# Reshaping a nanobody against a RelE family toxin

A glutamate on one of the target's helices, beside an exposed strand and a patch of hydrophobic side chains, marks this binding site. The target is a type II toxin-antitoxin system RelE family toxin from Ferroplasma acidiphilum, and the binder is a nanobody.

Target sequence: MTFEIVLTNEAENFIKKCDKDIRNRILKSIRRLEDDPEIEKPLTSILTGLWSLRIVDYRAIYQIKNNKLTVVVIKIGHRKNVY

Starting nanobody: EVQLQASGGGLVQAGGSLRLSCAASGRTSSIYIMAWFRQAPGKEREFVTAINWRDGSTSYTDSVKGRFTISRDNAKNTVYLEMNSLKPEDTAVYYCATKGRRLVTPGGHDFFYDYWGQGTQVTVSS

Numbering is sequential along each chain, not by an antibody scheme. All structures and binding changes here are computed predictions, not laboratory observations.

The nanobody's CDR3 loop pairs its backbone with the target strand at I5 and L7, then reaches across to the helical residues E12, K16 and L27. Each round makes one or more replacements in the incumbent, the best design so far.

## Round 1: V104F

The binder's V104 rests against target E4 and V6 and makes backbone hydrogen bonds with I5 and L7. Is binding predicted to be lost with V104F?

Result: Yes, it declines, and the model cannot place the variant reliably. Valine's compact, branched side chain favors a strand, and a phenyl ring may suit this pairing less well. V104 stays.

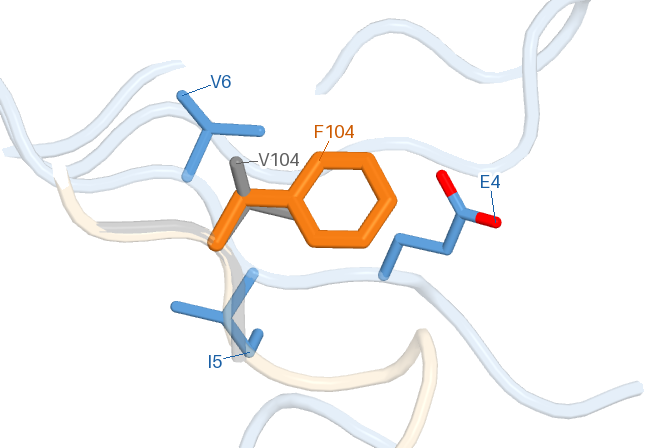
V104F near target E4, I5 and V6, with the old side chain gray, the new one orange and target residues blue. In every panel, a dashed line is a polar contact in that particular model; some don't hold up in repeat predictions, and the text doesn't count them.

## Round 2: L103R

The binder's L103 lies against target I5, L7 and R31. Does L103R leave predicted binding intact?

Result: No, it impairs binding, and no dependable pose emerges. Arginine probably brings charge to a hydrophobic spot, close to the target's own positive R31. Leucine is retained.

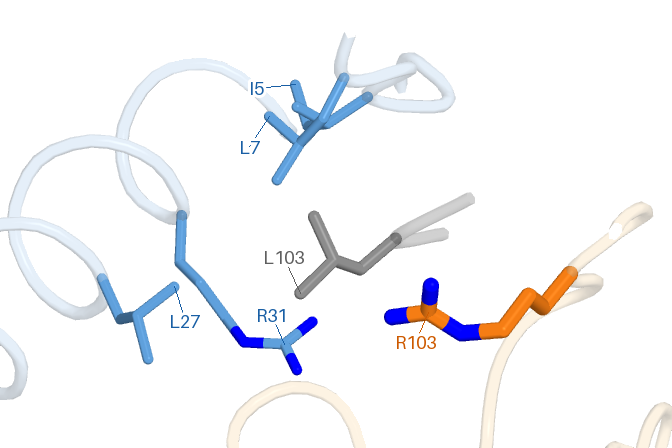
L103R laid onto the earlier design's pose, with target I5, L7, L27 and R31.

## Round 3: L103E

L103E puts a negative charge at the leucine that touches target I5, L7 and R31. Which is predicted to bind more tightly, variant or incumbent?

Result: The incumbent, and the variant's placement is uncertain. With either charge unfavorable, covering I5 and L7 seems to matter more than complementing R31. L103 remains.

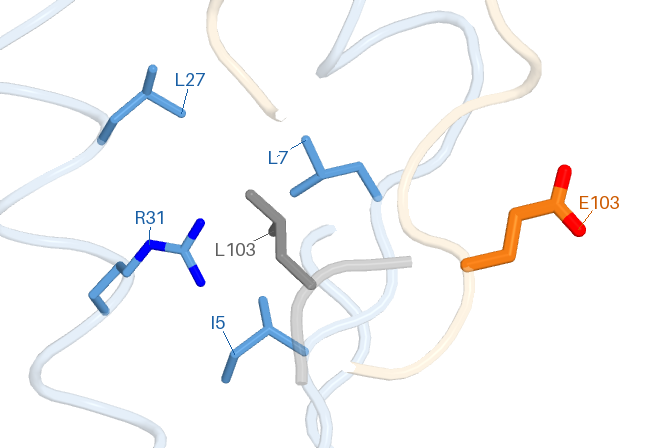
L103E overlaid on the earlier design's pose, beside target I5, L7, L27 and R31.

## Round 4: D114W

The binder's D114 forms a salt bridge with target R31. How does D114W stack up against the incumbent on predicted binding?

Result: Behind it, with no trustworthy pose. Tryptophan cannot form the salt bridge and adds much bulk, and either could be responsible. D114 is kept.

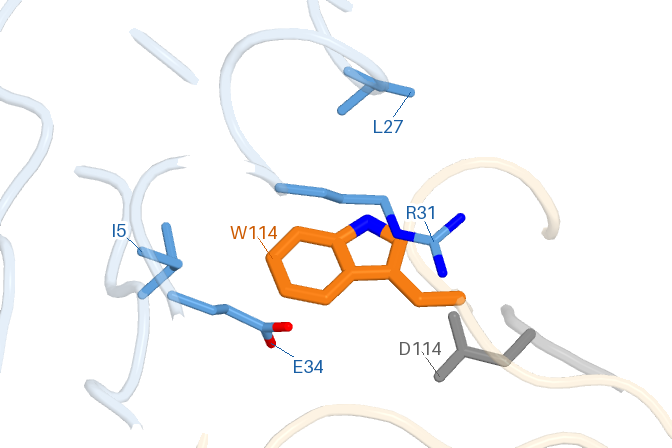
D114W with target I5, L27, R31 and E34.

## Round 5: V104I

V104I slightly enlarges the binder's valine that touches target E4 and V6. Does it improve predicted binding?

Result: No, binding stays about the same. Isoleucine keeps those contacts and the backbone bonds to I5 and L7, and binder R101 gains a salt bridge with E4. Branching like valine's probably preserves the strand. The incumbent keeps V104.

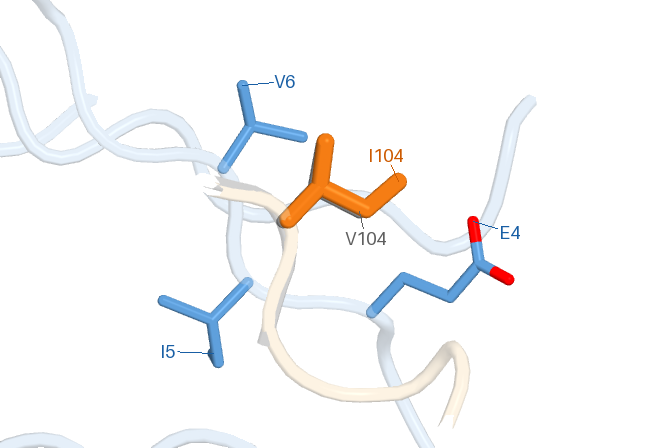
V104I beside target E4, I5 and V6.

## Round 6: F111Y

The binder's F111 nestles among target I15, K16, R23 and L27. Is binding predicted to be lost with F111Y?

Result: Yes, it declines, and the pose becomes uncertain. The ring's surroundings, likely hydrophobic side chains and the carbon stems of lysine and arginine, may offer a hydroxyl neither room nor a partner. F111 stays.

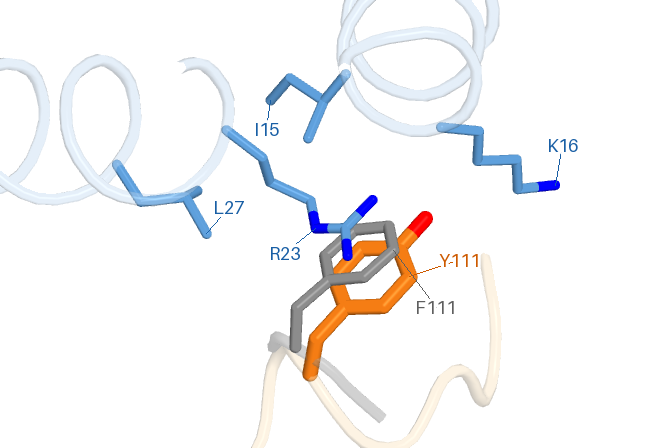
F111Y among target I15, K16, R23 and L27.

## Round 7: F112Y

The binder's neighboring F112 contacts target L7, E12 and L27. Does F112Y leave predicted binding intact?

Result: Yes, and it improves it greatly. Tyrosine keeps the packing and adds a hydrogen bond to E12. The likely advantage is that this hydroxyl finds a carboxylate partner while the ring still covers the leucines. F112Y joins the incumbent.

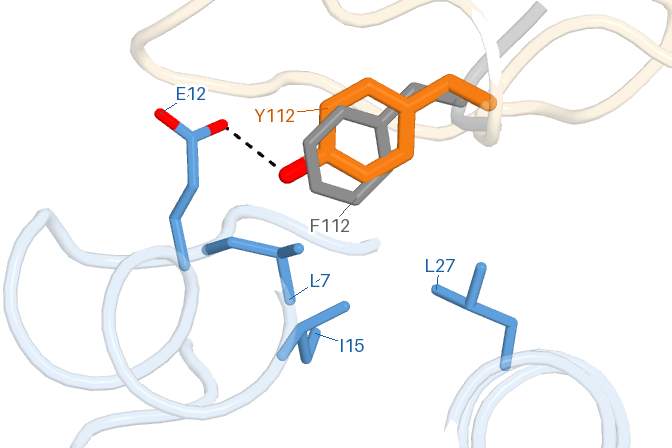
F112Y with target L7, E12, I15 and L27.

## Round 8: V104F

With Y112 in place, binder V104 still touches target E4 and V6. Which is predicted to bind more tightly, the V104F variant or the incumbent?

Result: The incumbent. Phenylalanine keeps the packing and the backbone bonds to I5 and L7, so the contacts do not explain the decline. A weaker preference for the strand shape is one possibility. Valine remains.

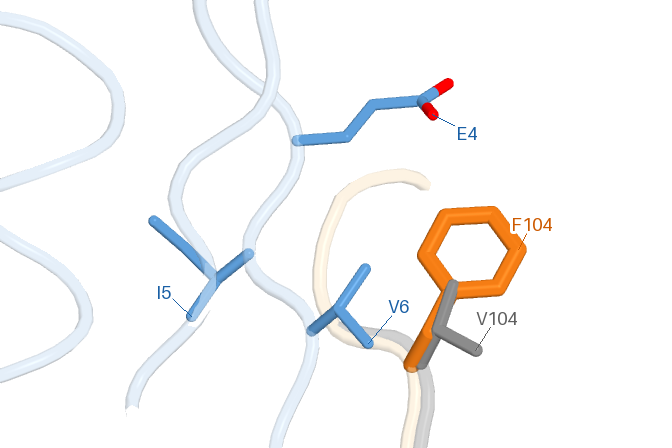
V104F next to target E4, I5 and V6.

## Round 9: G100I

The binder's G100, in CDR3, has no stable contact with the target. How does G100I stack up against the incumbent on predicted binding?

Result: Far behind it, with no reliable pose. Adding a side chain may disturb the loop in this particular design, though the contacts give no explanation. The replacement is dropped.

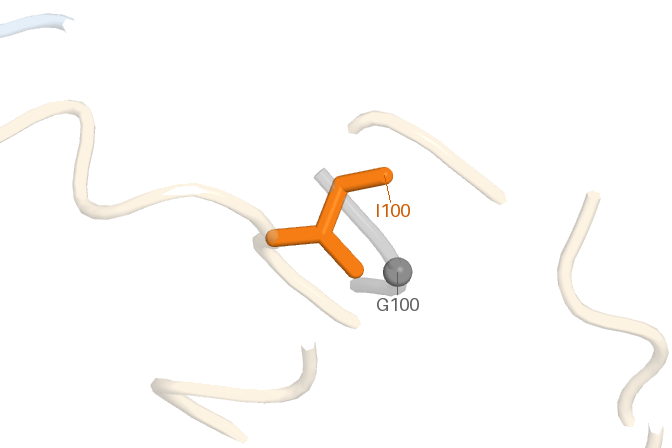
G100I, with no target residue close enough to draw.

## Round 10: Y32I

The binder's Y32, in CDR1, only grazes target E4. Does Y32I improve predicted binding?

Result: No, binding stays about the same. Isoleucine makes no lasting target contact, suggesting that the tyrosine's light touch contributes little. The incumbent is unchanged.

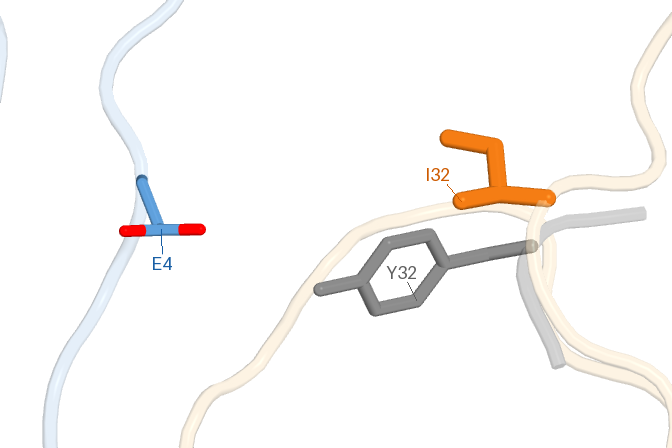
Y32I near target E4.

## Round 11: L103V

The binder's L103 now sits against target I5 and L7. Is binding predicted to be lost with L103V?

Result: Yes, it falls steeply, and the variant has no convincing pose. Valine is hydrophobic but shorter, so the position seems to need leucine's reach and shape as well as its nonpolar character. L103 is kept.

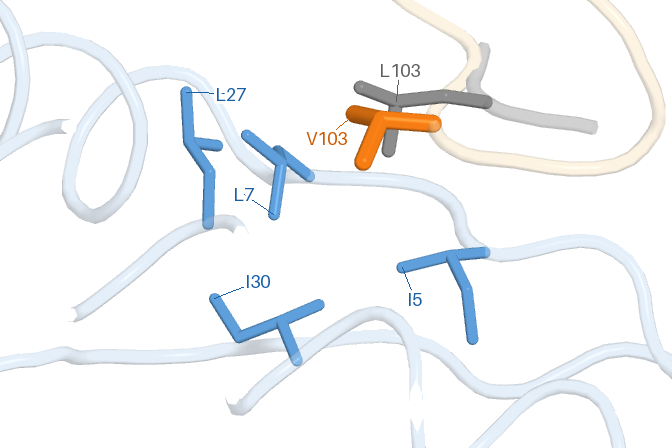
L103V with target I5, L7, L27 and I30.

## Round 12: F111N

In the incumbent, binder F111 leans on target I15, K16 and R23. Does F111N leave predicted binding intact?

Result: No, it impairs binding severely, leaving the placement unresolved. Small, polar asparagine probably cannot cover this surface. Taken with F111Y, this suggests a preference for a wholly nonpolar ring. F111 remains.

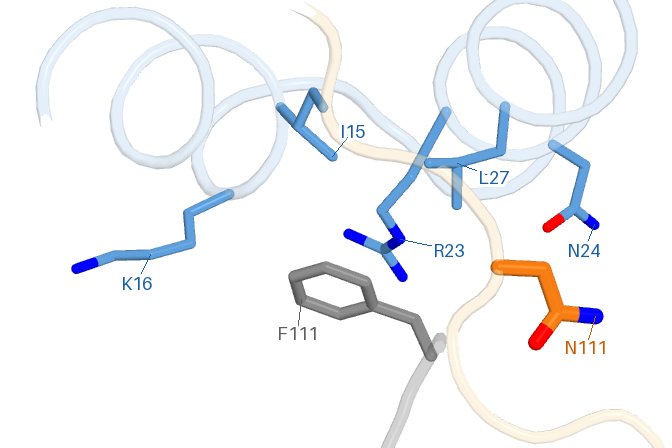
F111N laid onto the earlier design's pose, with target I15, K16, R23, N24 and L27.

## Round 13: P106S

The binder's P106 fits against target L7, T8, N9 and E12, where the strand leads into a helix. Which is predicted to bind more tightly, the P106S variant or the incumbent?

Result: The incumbent, by a wide margin, and the variant's pose is unreliable. Serine probably sacrifices both the ring's packing and the rigidity that shapes the loop here. Proline stays.

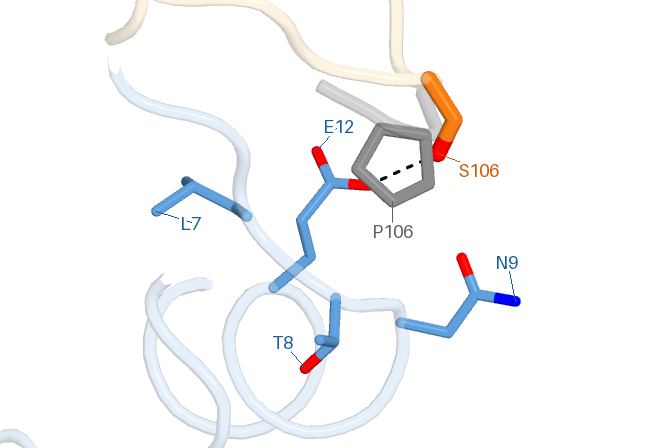
P106S beside target L7, T8, N9 and E12.

## Round 14: Y32F/W53L/D110T

The binder's Y32 brushes target E4, while its W53 in CDR2 and D110 in CDR3 make no consistent target contact. How does Y32F/W53L/D110T stack up against the incumbent on predicted binding?

Result: Ahead of it. None of the new side chains holds a stable target contact, but binder R54 gains a salt bridge with E4. The benefit may be indirect and cannot be assigned to any one replacement. All three are carried forward.

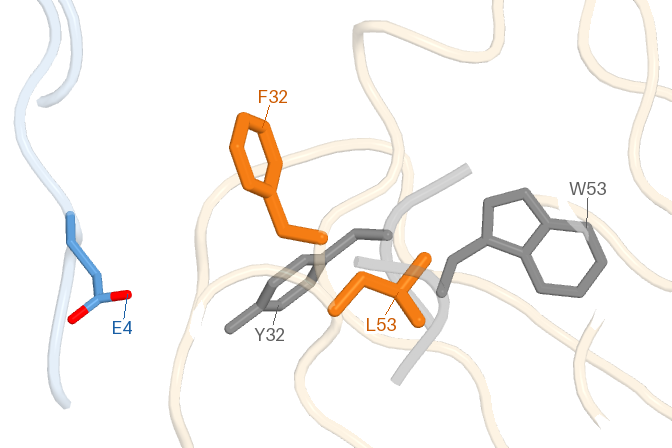
The Y32F and W53L replacements with target E4.

## Round 15: V104F

In the updated incumbent, binder V104 keeps its contacts with target E4 and V6 and its backbone pairing. Does V104F improve predicted binding here?

Result: No, binding is much worse, with no dependable pose. The ring again appears ill suited to this strand position. V104 is retained.

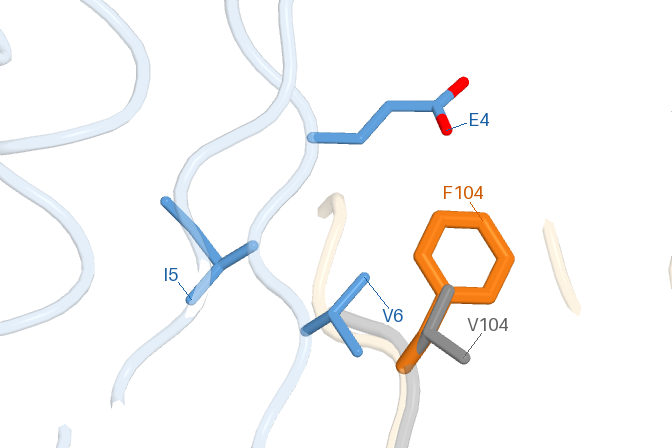
V104F alongside target E4, I5 and V6.

## Round 16: I33E

The binder's I33, in CDR1, has no persistent contact with the target. Is binding predicted to be lost with I33E?

Result: No, it is gained. Glutamate makes no steady target contact either, so the contacts leave the gain unexplained. An effect on the nanobody's own loops is possible. I33E enters the incumbent.

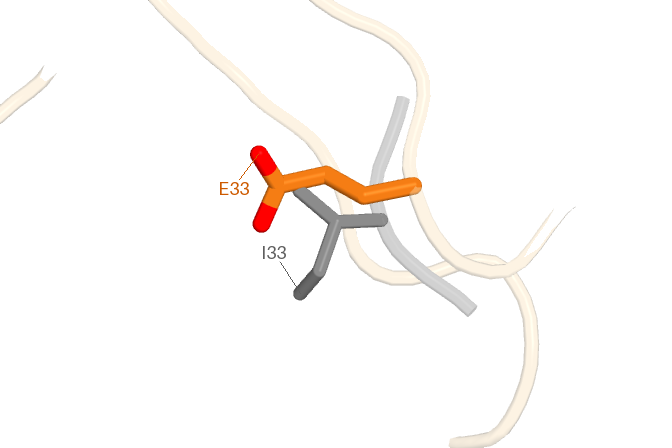
I33E, with no target residue near enough to show.

## Round 17: V104F

With E33 present, binder V104 still packs against target E4 and V6 and pairs with I5 and L7. Does V104F leave predicted binding intact?

Result: No, it impairs binding sharply, and the model settles on no clear pose. A penalty in every background tried suggests a mismatch at the position itself. Valine stays.

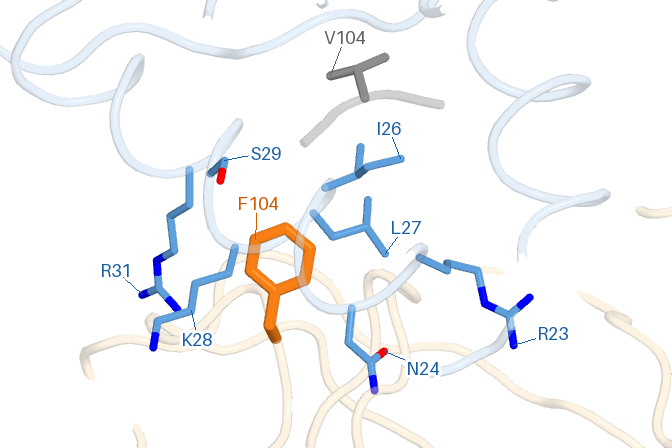
V104F laid onto the earlier design's pose, with target R23, N24, I26, L27, K28, S29 and R31.

## Round 18: G100I

The binder's G100 now lightly touches target R31. Which is predicted to bind more tightly, the G100I variant or the incumbent?

Result: The G100I variant. Isoleucine itself only grazes R31, but binder R102 gains a salt bridge with target E4, and an unfavorable approach between the positive charges of binder R101 and target R31 disappears. The loop may be settling into a better arrangement. The reversal from round 9 suggests dependence on the replacements adopted since, though which ones is unknown. G100I is kept.

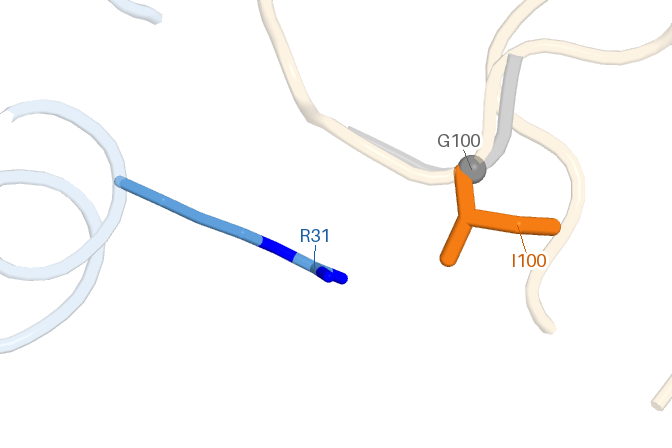
G100I near target R31.

## The resulting design

The best design overall carries Y32F/I33E/W53L/G100I/D110T/F112Y. It is predicted to bind far better than the start, and its interface is modelled with confidence.

Final nanobody: EVQLQASGGGLVQAGGSLRLSCAASGRTSSIFEMAWFRQAPGKEREFVTAINLRDGSTSYTDSVKGRFTISRDNAKNTVYLEMNSLKPEDTAVYYCATKIRRLVTPGGHTFYYDYWGQGTQVTVSS

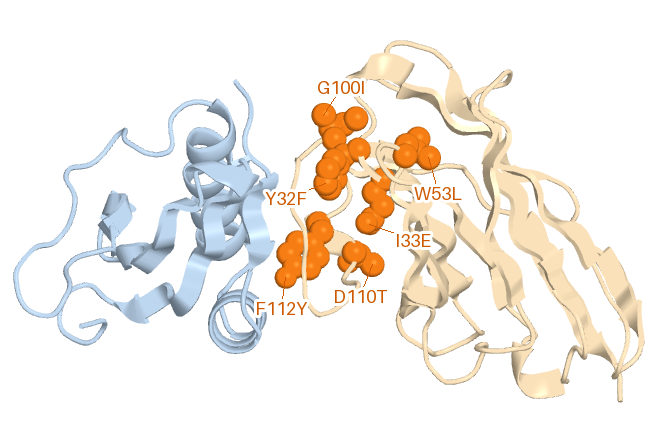
The whole final complex, target pale blue and binder pale orange, with side chains that differ from the start as orange spheres.

## What this target wants

The predictions favor a CDR3 that pairs with the target strand at I5 and L7 through binder R102 and V104. Position 104 suits valine or isoleucine rather than phenylalanine. Position 103 favors leucine against target I5 and L7, over a charged or shorter side chain, and position 106 favors proline over serine.

On the helical side, the binder's rings have different preferences. Phenylalanine suits position 111, against target I15, K16 and R23, where polar replacements are disfavored. Tyrosine suits position 112, covering target L7 and L27 and hydrogen bonding to E12, which also engages the binder's G107 backbone and H109.

Around this core, the predictions favor an arginine within reach of target E4 and disfavor positive charge crowding R31. They also disfavor tryptophan at binder position 114, although D114's original salt bridge is absent from the final interface. Binder positions with little direct contact, such as 33 and 100, can still improve predicted binding, but should be judged in the design that will carry them.